The target was UPF0102 protein RT761_00070 from Atribacterota: MESTSKRIGQMGEEIASRIVTRRGKMKIIERNYRSRIGEIDIIARDRNTLVFIEVKTRAVLNAGFPEDSVTQYKQEKIRKVALYYLMSHGYNPNSIVFRFDVVSITFTGNDFAHPSIKYYKNAF

The starting binder was a nanobody (VHH): QLQLVESGGGLVQPGGSLRLSCEASGFTVSDSMMGWYRQAPGKQRELVAFILSSSNKNYADSVKGRFTISRDNAKNTVYLQMNSLRPEDTAIYYCAKSDIVRYGNGYRFRGYWGKGTPVTVSS

Folding the sequences together gives this model.
Amino acid sequence: MESTSKRIGQMGEEIASRIVTRRGKMKIIERNYRSRIGEIDIIARDRNTLVFIEVKTRAVLNAGFPEDSVTQYKQEKIRKVALYYLMSHGYNPNSIVFRFDVVSITFTGNDFAHPSIKYYKNAF
Amino acid sequence: QLQLVESGGGLVQPGGSLRLSCEASGFTVSDSMMGWYRQAPGKQRELVAFILSSSNKNYADSVKGRFTISRDNAKNTVYLQMNSLRPEDTAIYYCAKSDIVRYGNGYRFRGYWGKGTPVTVSS
Repeated sequence: MESTSKRIGQMGEEIASRIVTRRGKMKIIERNYRSRIGEIDIIARDRNTLVFIEVKTRAVLNAGFPEDSVTQYKQEKIRKVALYYLMSHGYNPNSIVFRFDVVSITFTGNDFAHPSIKYYKNAF
Repeated sequence: QLQLVESGGGLVQPGGSLRLSCEASGFTVSDSMMGWYRQAPGKQRELVAFILSSSNKNYADSVKGRFTISRDNAKNTVYLQMNSLRPEDTAIYYCAKSDIVRYGNGYRFRGYWGKGTPVTVSS
């Protein structure tokens, strides 16, 4: 049994995946990476750069200005999970550059066809 | 200056044990993600084990149950206890500090290595 909140999150991640591939022209390596120390929503490659992407999805009653930032605690956790990922997957140190991006997806009212989408490159 | 000095390698028969040590200077091992890598002749360097600042540990499948990573914070030293050694464990073993660092607007995966300590497992 899935909650409404879980369904909205899944819609957001699908939209984010399309933004990453079609508009960003990135190649998705992995979605919903899980480790014992944390999770990363999307891992993608943008040419020679590895991109770790946090997806924030919200459904609001009225159009507003929701906070799009990722907390310092969450940022530090994502940085640690990224390092864990790099080590666990055999990436060569000193030969890879990477960044952290955020995709913010907001559904207003019952309009799930026209969400507000904001993409933050090098968000943190 | 950052320095990593490995020791404890040598020649050992199959089934034997060795304990590798990595003494660090210029940084604190308990604040870092520390690991052991190995490189056999003609092969790429591969991760063997790592220990997080939280003391959580991770091992390559090929060494699980046989190798144990640990550290002694007072001596600023990381260890690799290698038991039930096999000929395919023959390699140069490297201690490493791994980190992420700012690089322009993004980050770089940075690795610092010792000189390595050779381990030969042969009858």

The site combined a target helix bearing R79, L83, Y84, L86 and M87, the following loop and strand from Y91 to F100, and nearby loop residues R36, I37, N122 and F124. The binder's CDR2 lay by target I37 and Y84, while its CDR3 reached from the helix to the strand. Numbering runs sequentially along each chain, not by an antibody scheme. All structures and binding outcomes here were computed predictions, not measurements. Each round mutated the best design so far, called the reference.

Round 1 made Y103T+G106Q in CDR3, where Y103 rested on target V97 and G106 grazed target F98, R99 and N122. Predicted association was on par with the reference, which was kept. T103 had no stable contact, but Q106 and binder R108 now met target V97, perhaps making up the loss.

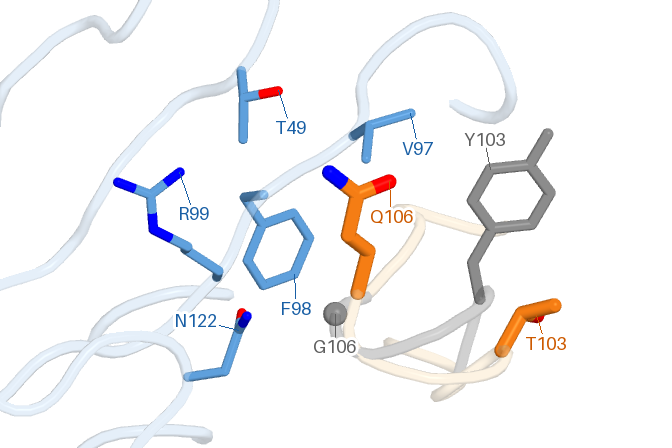
Y103T+G106Q is shown with old side chains in gray, new ones in orange, and target residues including V97, F98 and R99 in blue. Each close-up shows one of several predicted models, with close polar atoms joined by dashes; the text goes by what most predictions agree on, which may be fewer bonds.

Round 2 made F50P+N58Y in CDR2. F50 lay against target Y84 and M87, and N58 hydrogen-bonded to that same tyrosine. The model estimated that the pair greatly diminished binding. P50 touched only target Y84, while Y58 leaned on target R36 and I37. Proline may have removed hydrophobic cover from the helix and strained the binder's backbone, though either mutation could have been responsible.

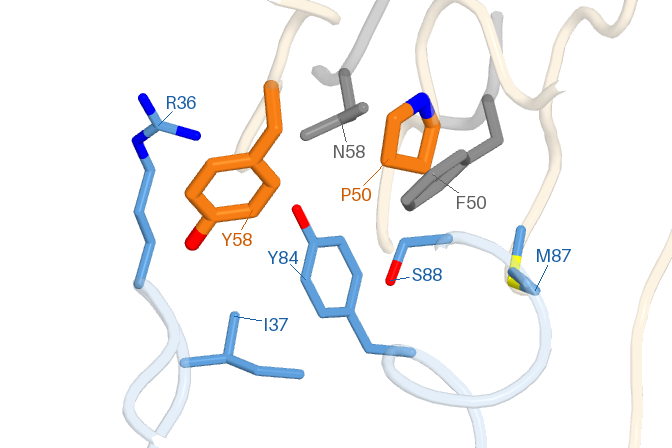
F50P+N58Y is shown with target R36, I37, Y84 and M87.

Round 3 made Y107M in CDR3. Y107 nestled among target R79, F98, F100 and F124, hydrogen-bonding to the arginine and pairing backbones with target F98. This variant was flagged as probably far looser than the reference. It could not be placed reliably, so its contacts were unknown. Flexible methionine has neither a ring nor a hydroxyl, and the pocket may have needed both.

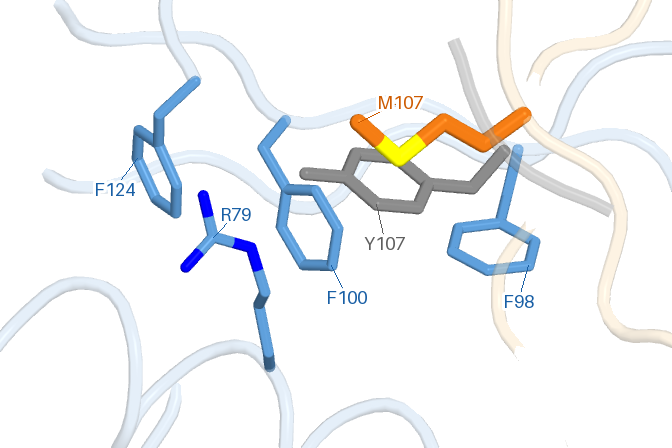
Y107M is shown with target R79, F98, F100 and F124.

Round 4 made Y107F, removing only the hydroxyl from the tyrosine that bonded to target R79. Predicted affinity sank far below the reference. F107 kept the backbone pairing and the aromatic neighbors but lost target R79, and binder G111 lost its backbone hydrogen bond to target N94. A ring alone appeared insufficient, probably because the hydroxyl helped anchor the loop.

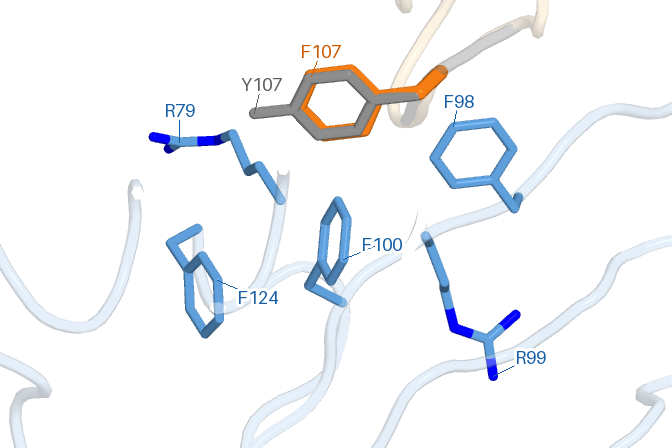
Y107F is shown among target R79, F98, F100 and F124.

Round 5 changed CDR2 by N56I, where the asparagine only brushed target R36 and I37. What followed was a predicted enhancement of binding, and this variant became the reference. I56 touched the same pair just as lightly, while the backbone of binder K57 gained a hydrogen bond to target R36. Isoleucine may have steadied the loop, but that bond also appeared in round 1 without benefit, so the contacts did not fully explain the gain.

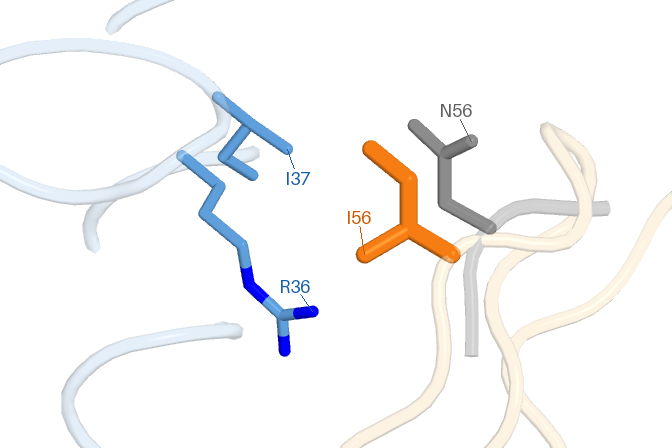
N56I is shown beside target R36 and I37.

Round 6 made G106E+F109N in CDR3. G106 had only glancing contacts, whereas F109 sat among target L83, L86, M87, Y91, N92, P93 and I96 and paired backbones with target N94 and I96. Modeled association was strongly disfavored relative to the reference. E106 replaced binder Y103 against target V97. N109 kept the pairing and added hydrogen bonds to the target backbone, but no longer reached the helix. Those bonds probably could not repay the lost hydrophobic burial, although G106E may have contributed.

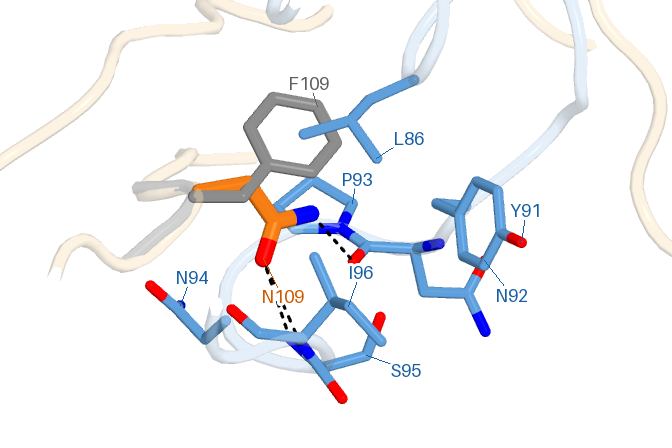
F109N is shown with target L86 and the target loop from Y91 to I96.

Round 7 made S98V+F109L in CDR3. S98 touched target M87, and F109 filled the space between the target's helix and loop. The model estimated that the pair boosted binding, and both mutations joined N56I in the reference. V98 still met target M87. L109 rested on target L86, P93 and F98, keeping the backbone bond to target N94 but not I96. Binder R45 gained a backbone hydrogen bond to target N92, while binder N105 and G111 lost contacts. Valine plausibly suited the methionine better than serine did, and leucine preserved hydrophobic character, but neither was tested alone.

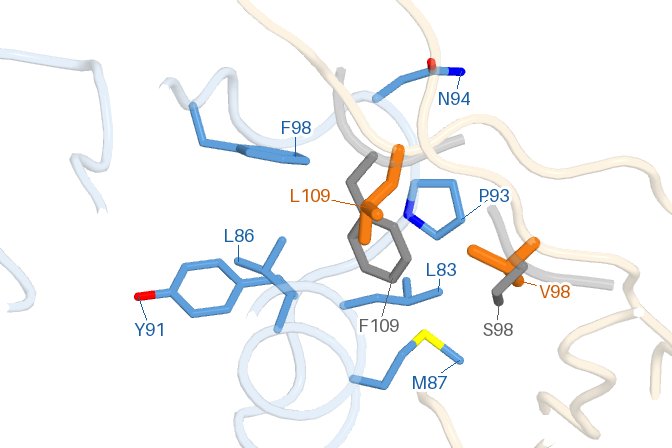
S98V+F109L is shown with target L86, M87, P93, N94 and F98.

Round 8 made R102K in CDR3. R102, initially near the like-charged target R79, by now only grazed target F124. The prediction flagged this variant as probably indistinguishable from the reference, which stayed. K102 found no lasting partner, suggesting that neither basic side chain contributed much.

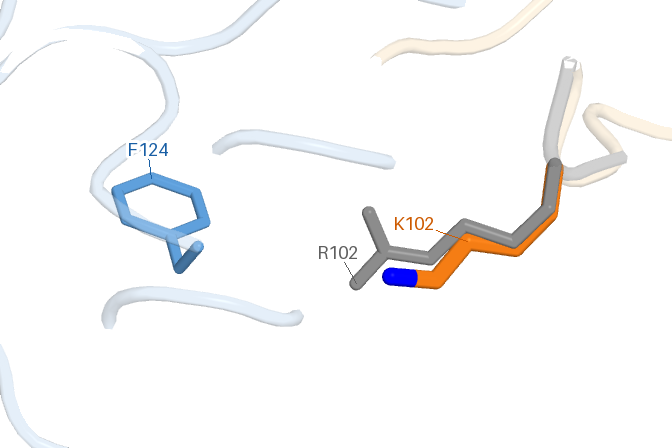
R102K is shown with target F124.

Round 9 made N105P+G106L in CDR3. Both original residues skimmed target N122, and G106 also brushed target F98 and R99. Predicted affinity stayed level with the reference, and the pair was dropped. P105 remained peripheral, while L106 settled against target T49, V97 and R99. Any benefit from that packing may have been offset by a more restricted loop backbone.

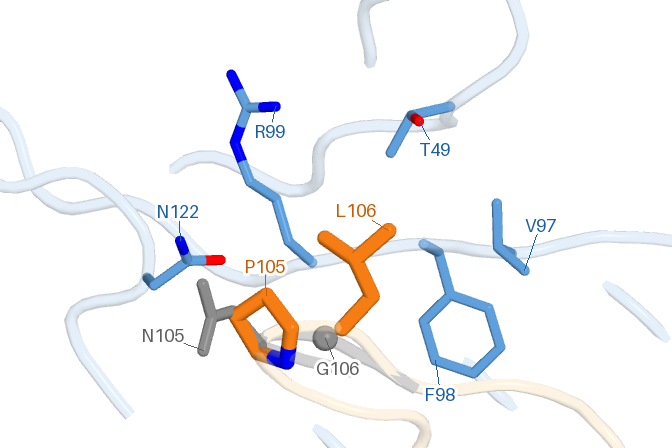
N105P+G106L is shown with target T49, V97, R99 and N122.

Round 10 changed CDR2 by N58D, at a residue now only lightly touching target R36, Y84 and S88. No net effect on binding was predicted, so N58 stayed. D58 formed a salt bridge with target R36 and a hydrogen bond to target Y84. A charged group must shed water to make such bonds, and that cost may have canceled their benefit.

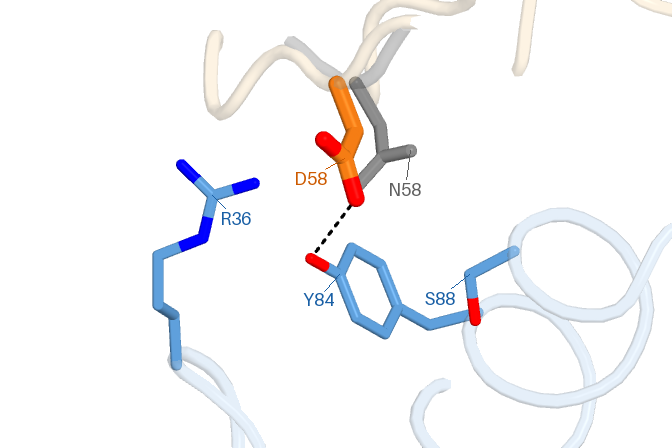
N58D is shown with target R36, Y84 and S88.

Round 11 made I100F in CDR3, where the isoleucine fitted against target R79, L83 and F98. Computed association was disfavored relative to the reference. The new ring kept those neighbors and also reached the target's own F100. More contact did not mean a better fit, perhaps because the ring crowded a space bordering binder Y107.

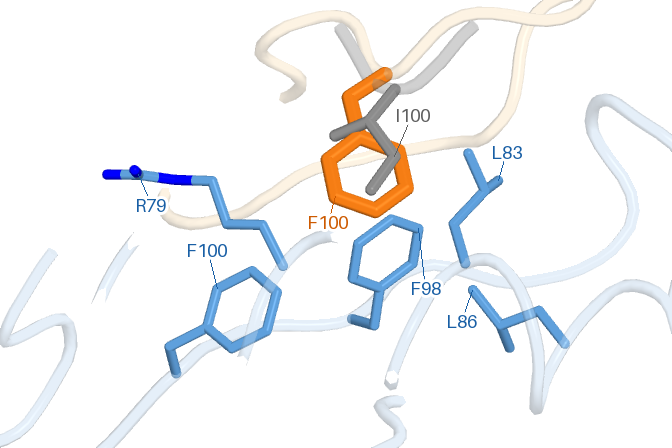
Binder I100F is shown with target R79, L83, F98 and F100.

Round 12 made N58T+R108P. N58 lay loosely by target R36, Y84 and S88, and CDR3 residue R108 by target N94, I96 and F98. The model estimated that binding was sharply diminished, and it found no dependable arrangement for the complex. Proline may have distorted the backbone between binder Y107 and L109, both hydrogen-bonded to the target, but a role for N58T could not be excluded.

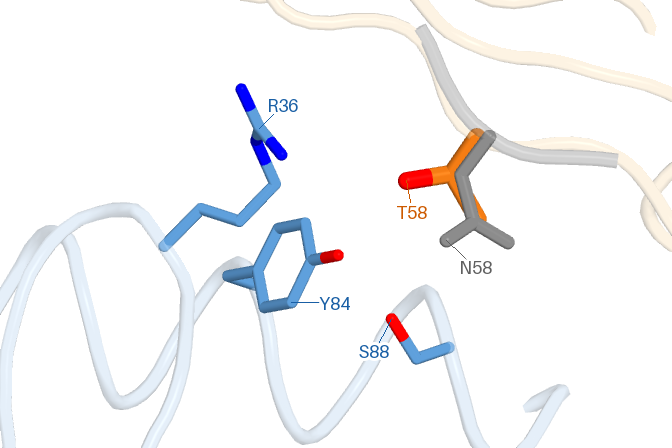
N58T is shown with target R36, Y84 and S88.

Round 13 made I100V, shortening the side chain that met target R79, L83 and F98. It was flagged as probably binding no differently from the reference, which was retained. V100 lost the arginine contact but kept the others, and binder L109 now reached target L83. A smaller aliphatic residue seemed easier to accommodate than a ring.

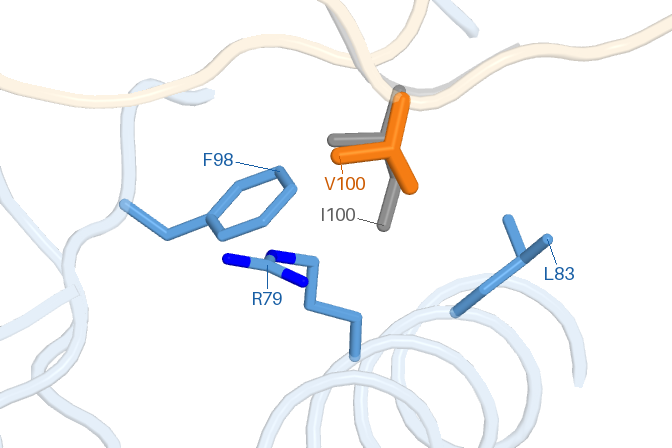
I100V is shown with target R79, L83 and F98.

Round 14 made R108N, replacing an arginine that skirted target N94, I96 and F98. Expected affinity remained level with the reference, so R108 was kept. N108 made only faint contact along target N94 to F98, suggesting that a long, charged side chain was unnecessary here.

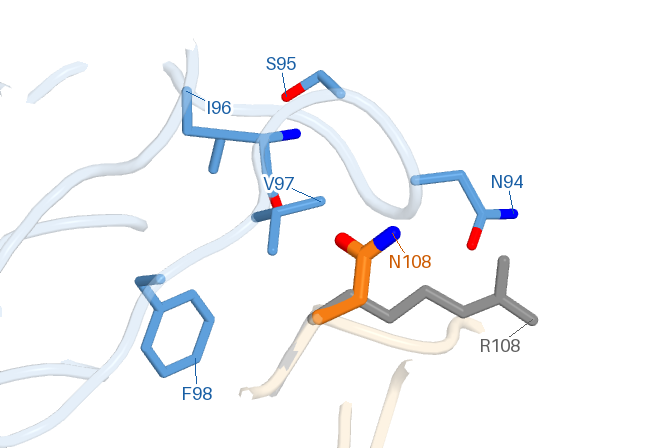
R108N is shown along target residues N94 to F98.

Round 15 changed CDR3 by R110Q, where the arginine lay at the fringe of target P93 and N94. The predicted result was no net change in binding, and the reference stood. Q110 was equally peripheral, although binder L109 gained contact with target Y91. This positive charge also appeared dispensable.

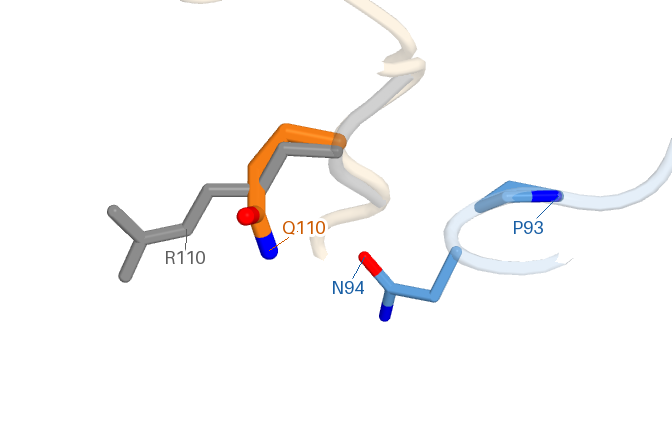
R110Q is shown beside target P93 and N94.

Round 16 made R108F+G111Q in CDR3. R108 grazed target N94, I96 and F98, and G111 scarcely reached target P93. Predicted association was heavily disfavored relative to the reference. F108 made little contact, while Q111 pressed on target P93. Binder Y37, R45 and Y103 lost their respective contacts with target P93, N92 and V97. Glutamine may have pushed the framework away from the target loop, though its effect was not separated from that of R108F.

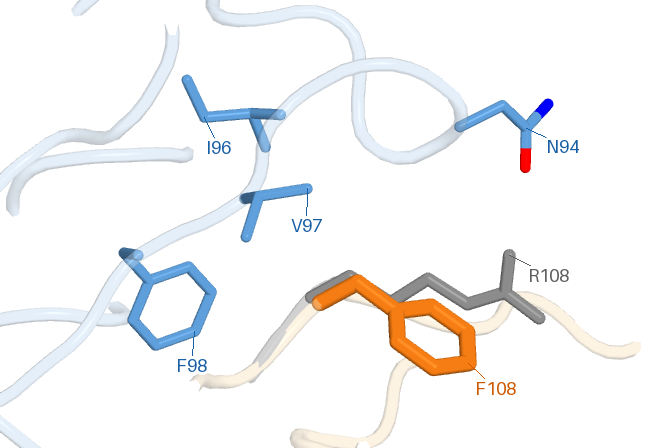
R108F is shown with target N94, I96, V97 and F98.

Round 17 made I100V+Y107A. I100 touched target R79, L83 and F98, while Y107 lay in the aromatic pocket, hydrogen-bonded to target R79 and the backbones of target F98 and F124. The model estimated a large loss of binding. V100 again lost target R79, and A107 retained only its packing and backbone bond with target F98. Since I100V alone had been neutral, removing the tyrosine was the likely cause.

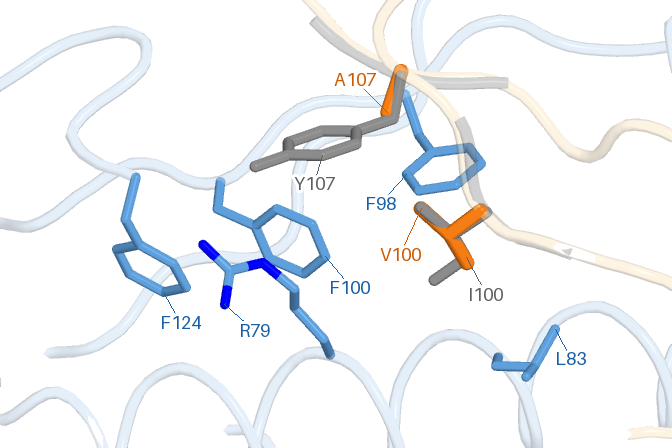
I100V+Y107A is shown with target R79, L83, F98, F100 and F124.

Round 18 made G111V at the glycine that just reached target P93. It was flagged as probably indistinguishable from the reference and was not adopted. V111 replaced binder Y37 against that proline. Binder R45 and L109 lost their backbone hydrogen bonds, while binder I56 and L109 gained packing against target I37 and I96, respectively. The gains and losses may simply have balanced.

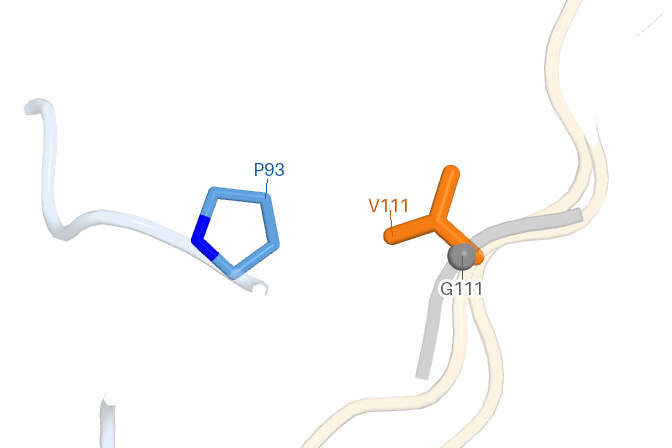
G111V is shown beside target P93.

The best design carried N56I+S98V+F109L, had a confidently modeled interface, and was predicted to bind far better than the start: QLQLVESGGGLVQPGGSLRLSCEASGFTVSDSMMGWYRQAPGKQRELVAFILSSSIKNYADSVKGRFTISRDNAKNTVYLQMNSLRPEDTAIYYCAKVDIVRYGNGYRLRGYWGKGTPVTVSS

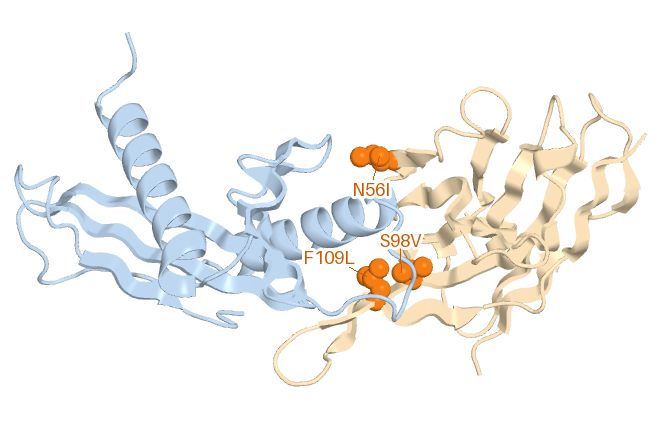
The whole final complex is shown with the target in pale blue, the binder in pale orange, and side chains that differ from the start as orange spheres.

The predictions most clearly favored tyrosine at binder position 107, with its ring against target F98, F100 and F124, its hydroxyl available to target R79, and its backbone paired with the target strand. Around target L83, L86 and M87, they favored moderately sized hydrophobic side chains: isoleucine or valine at binder position 100, and V98 together with L109. Binder M33, L47 and F50 covered more of the helix, though none was varied alone. Near target R36 and I37, isoleucine was preferred to asparagine at binder position 56.

The predictions argued against replacing binder Y107, even with phenylalanine, or enlarging binder I100 to a ring. Paired mutations also cautioned, less directly, against proline at binder position 50 or 108, a polar residue at 109, and added bulk at 111 alongside an aromatic at 108. Polar swaps at binder positions 102, 108 and 110, and a salt bridge from 58, brought no predicted gain. Overall, the models favored a well-fitted hydrophobic surface and an intact tyrosine anchor over extra contacts at the rim.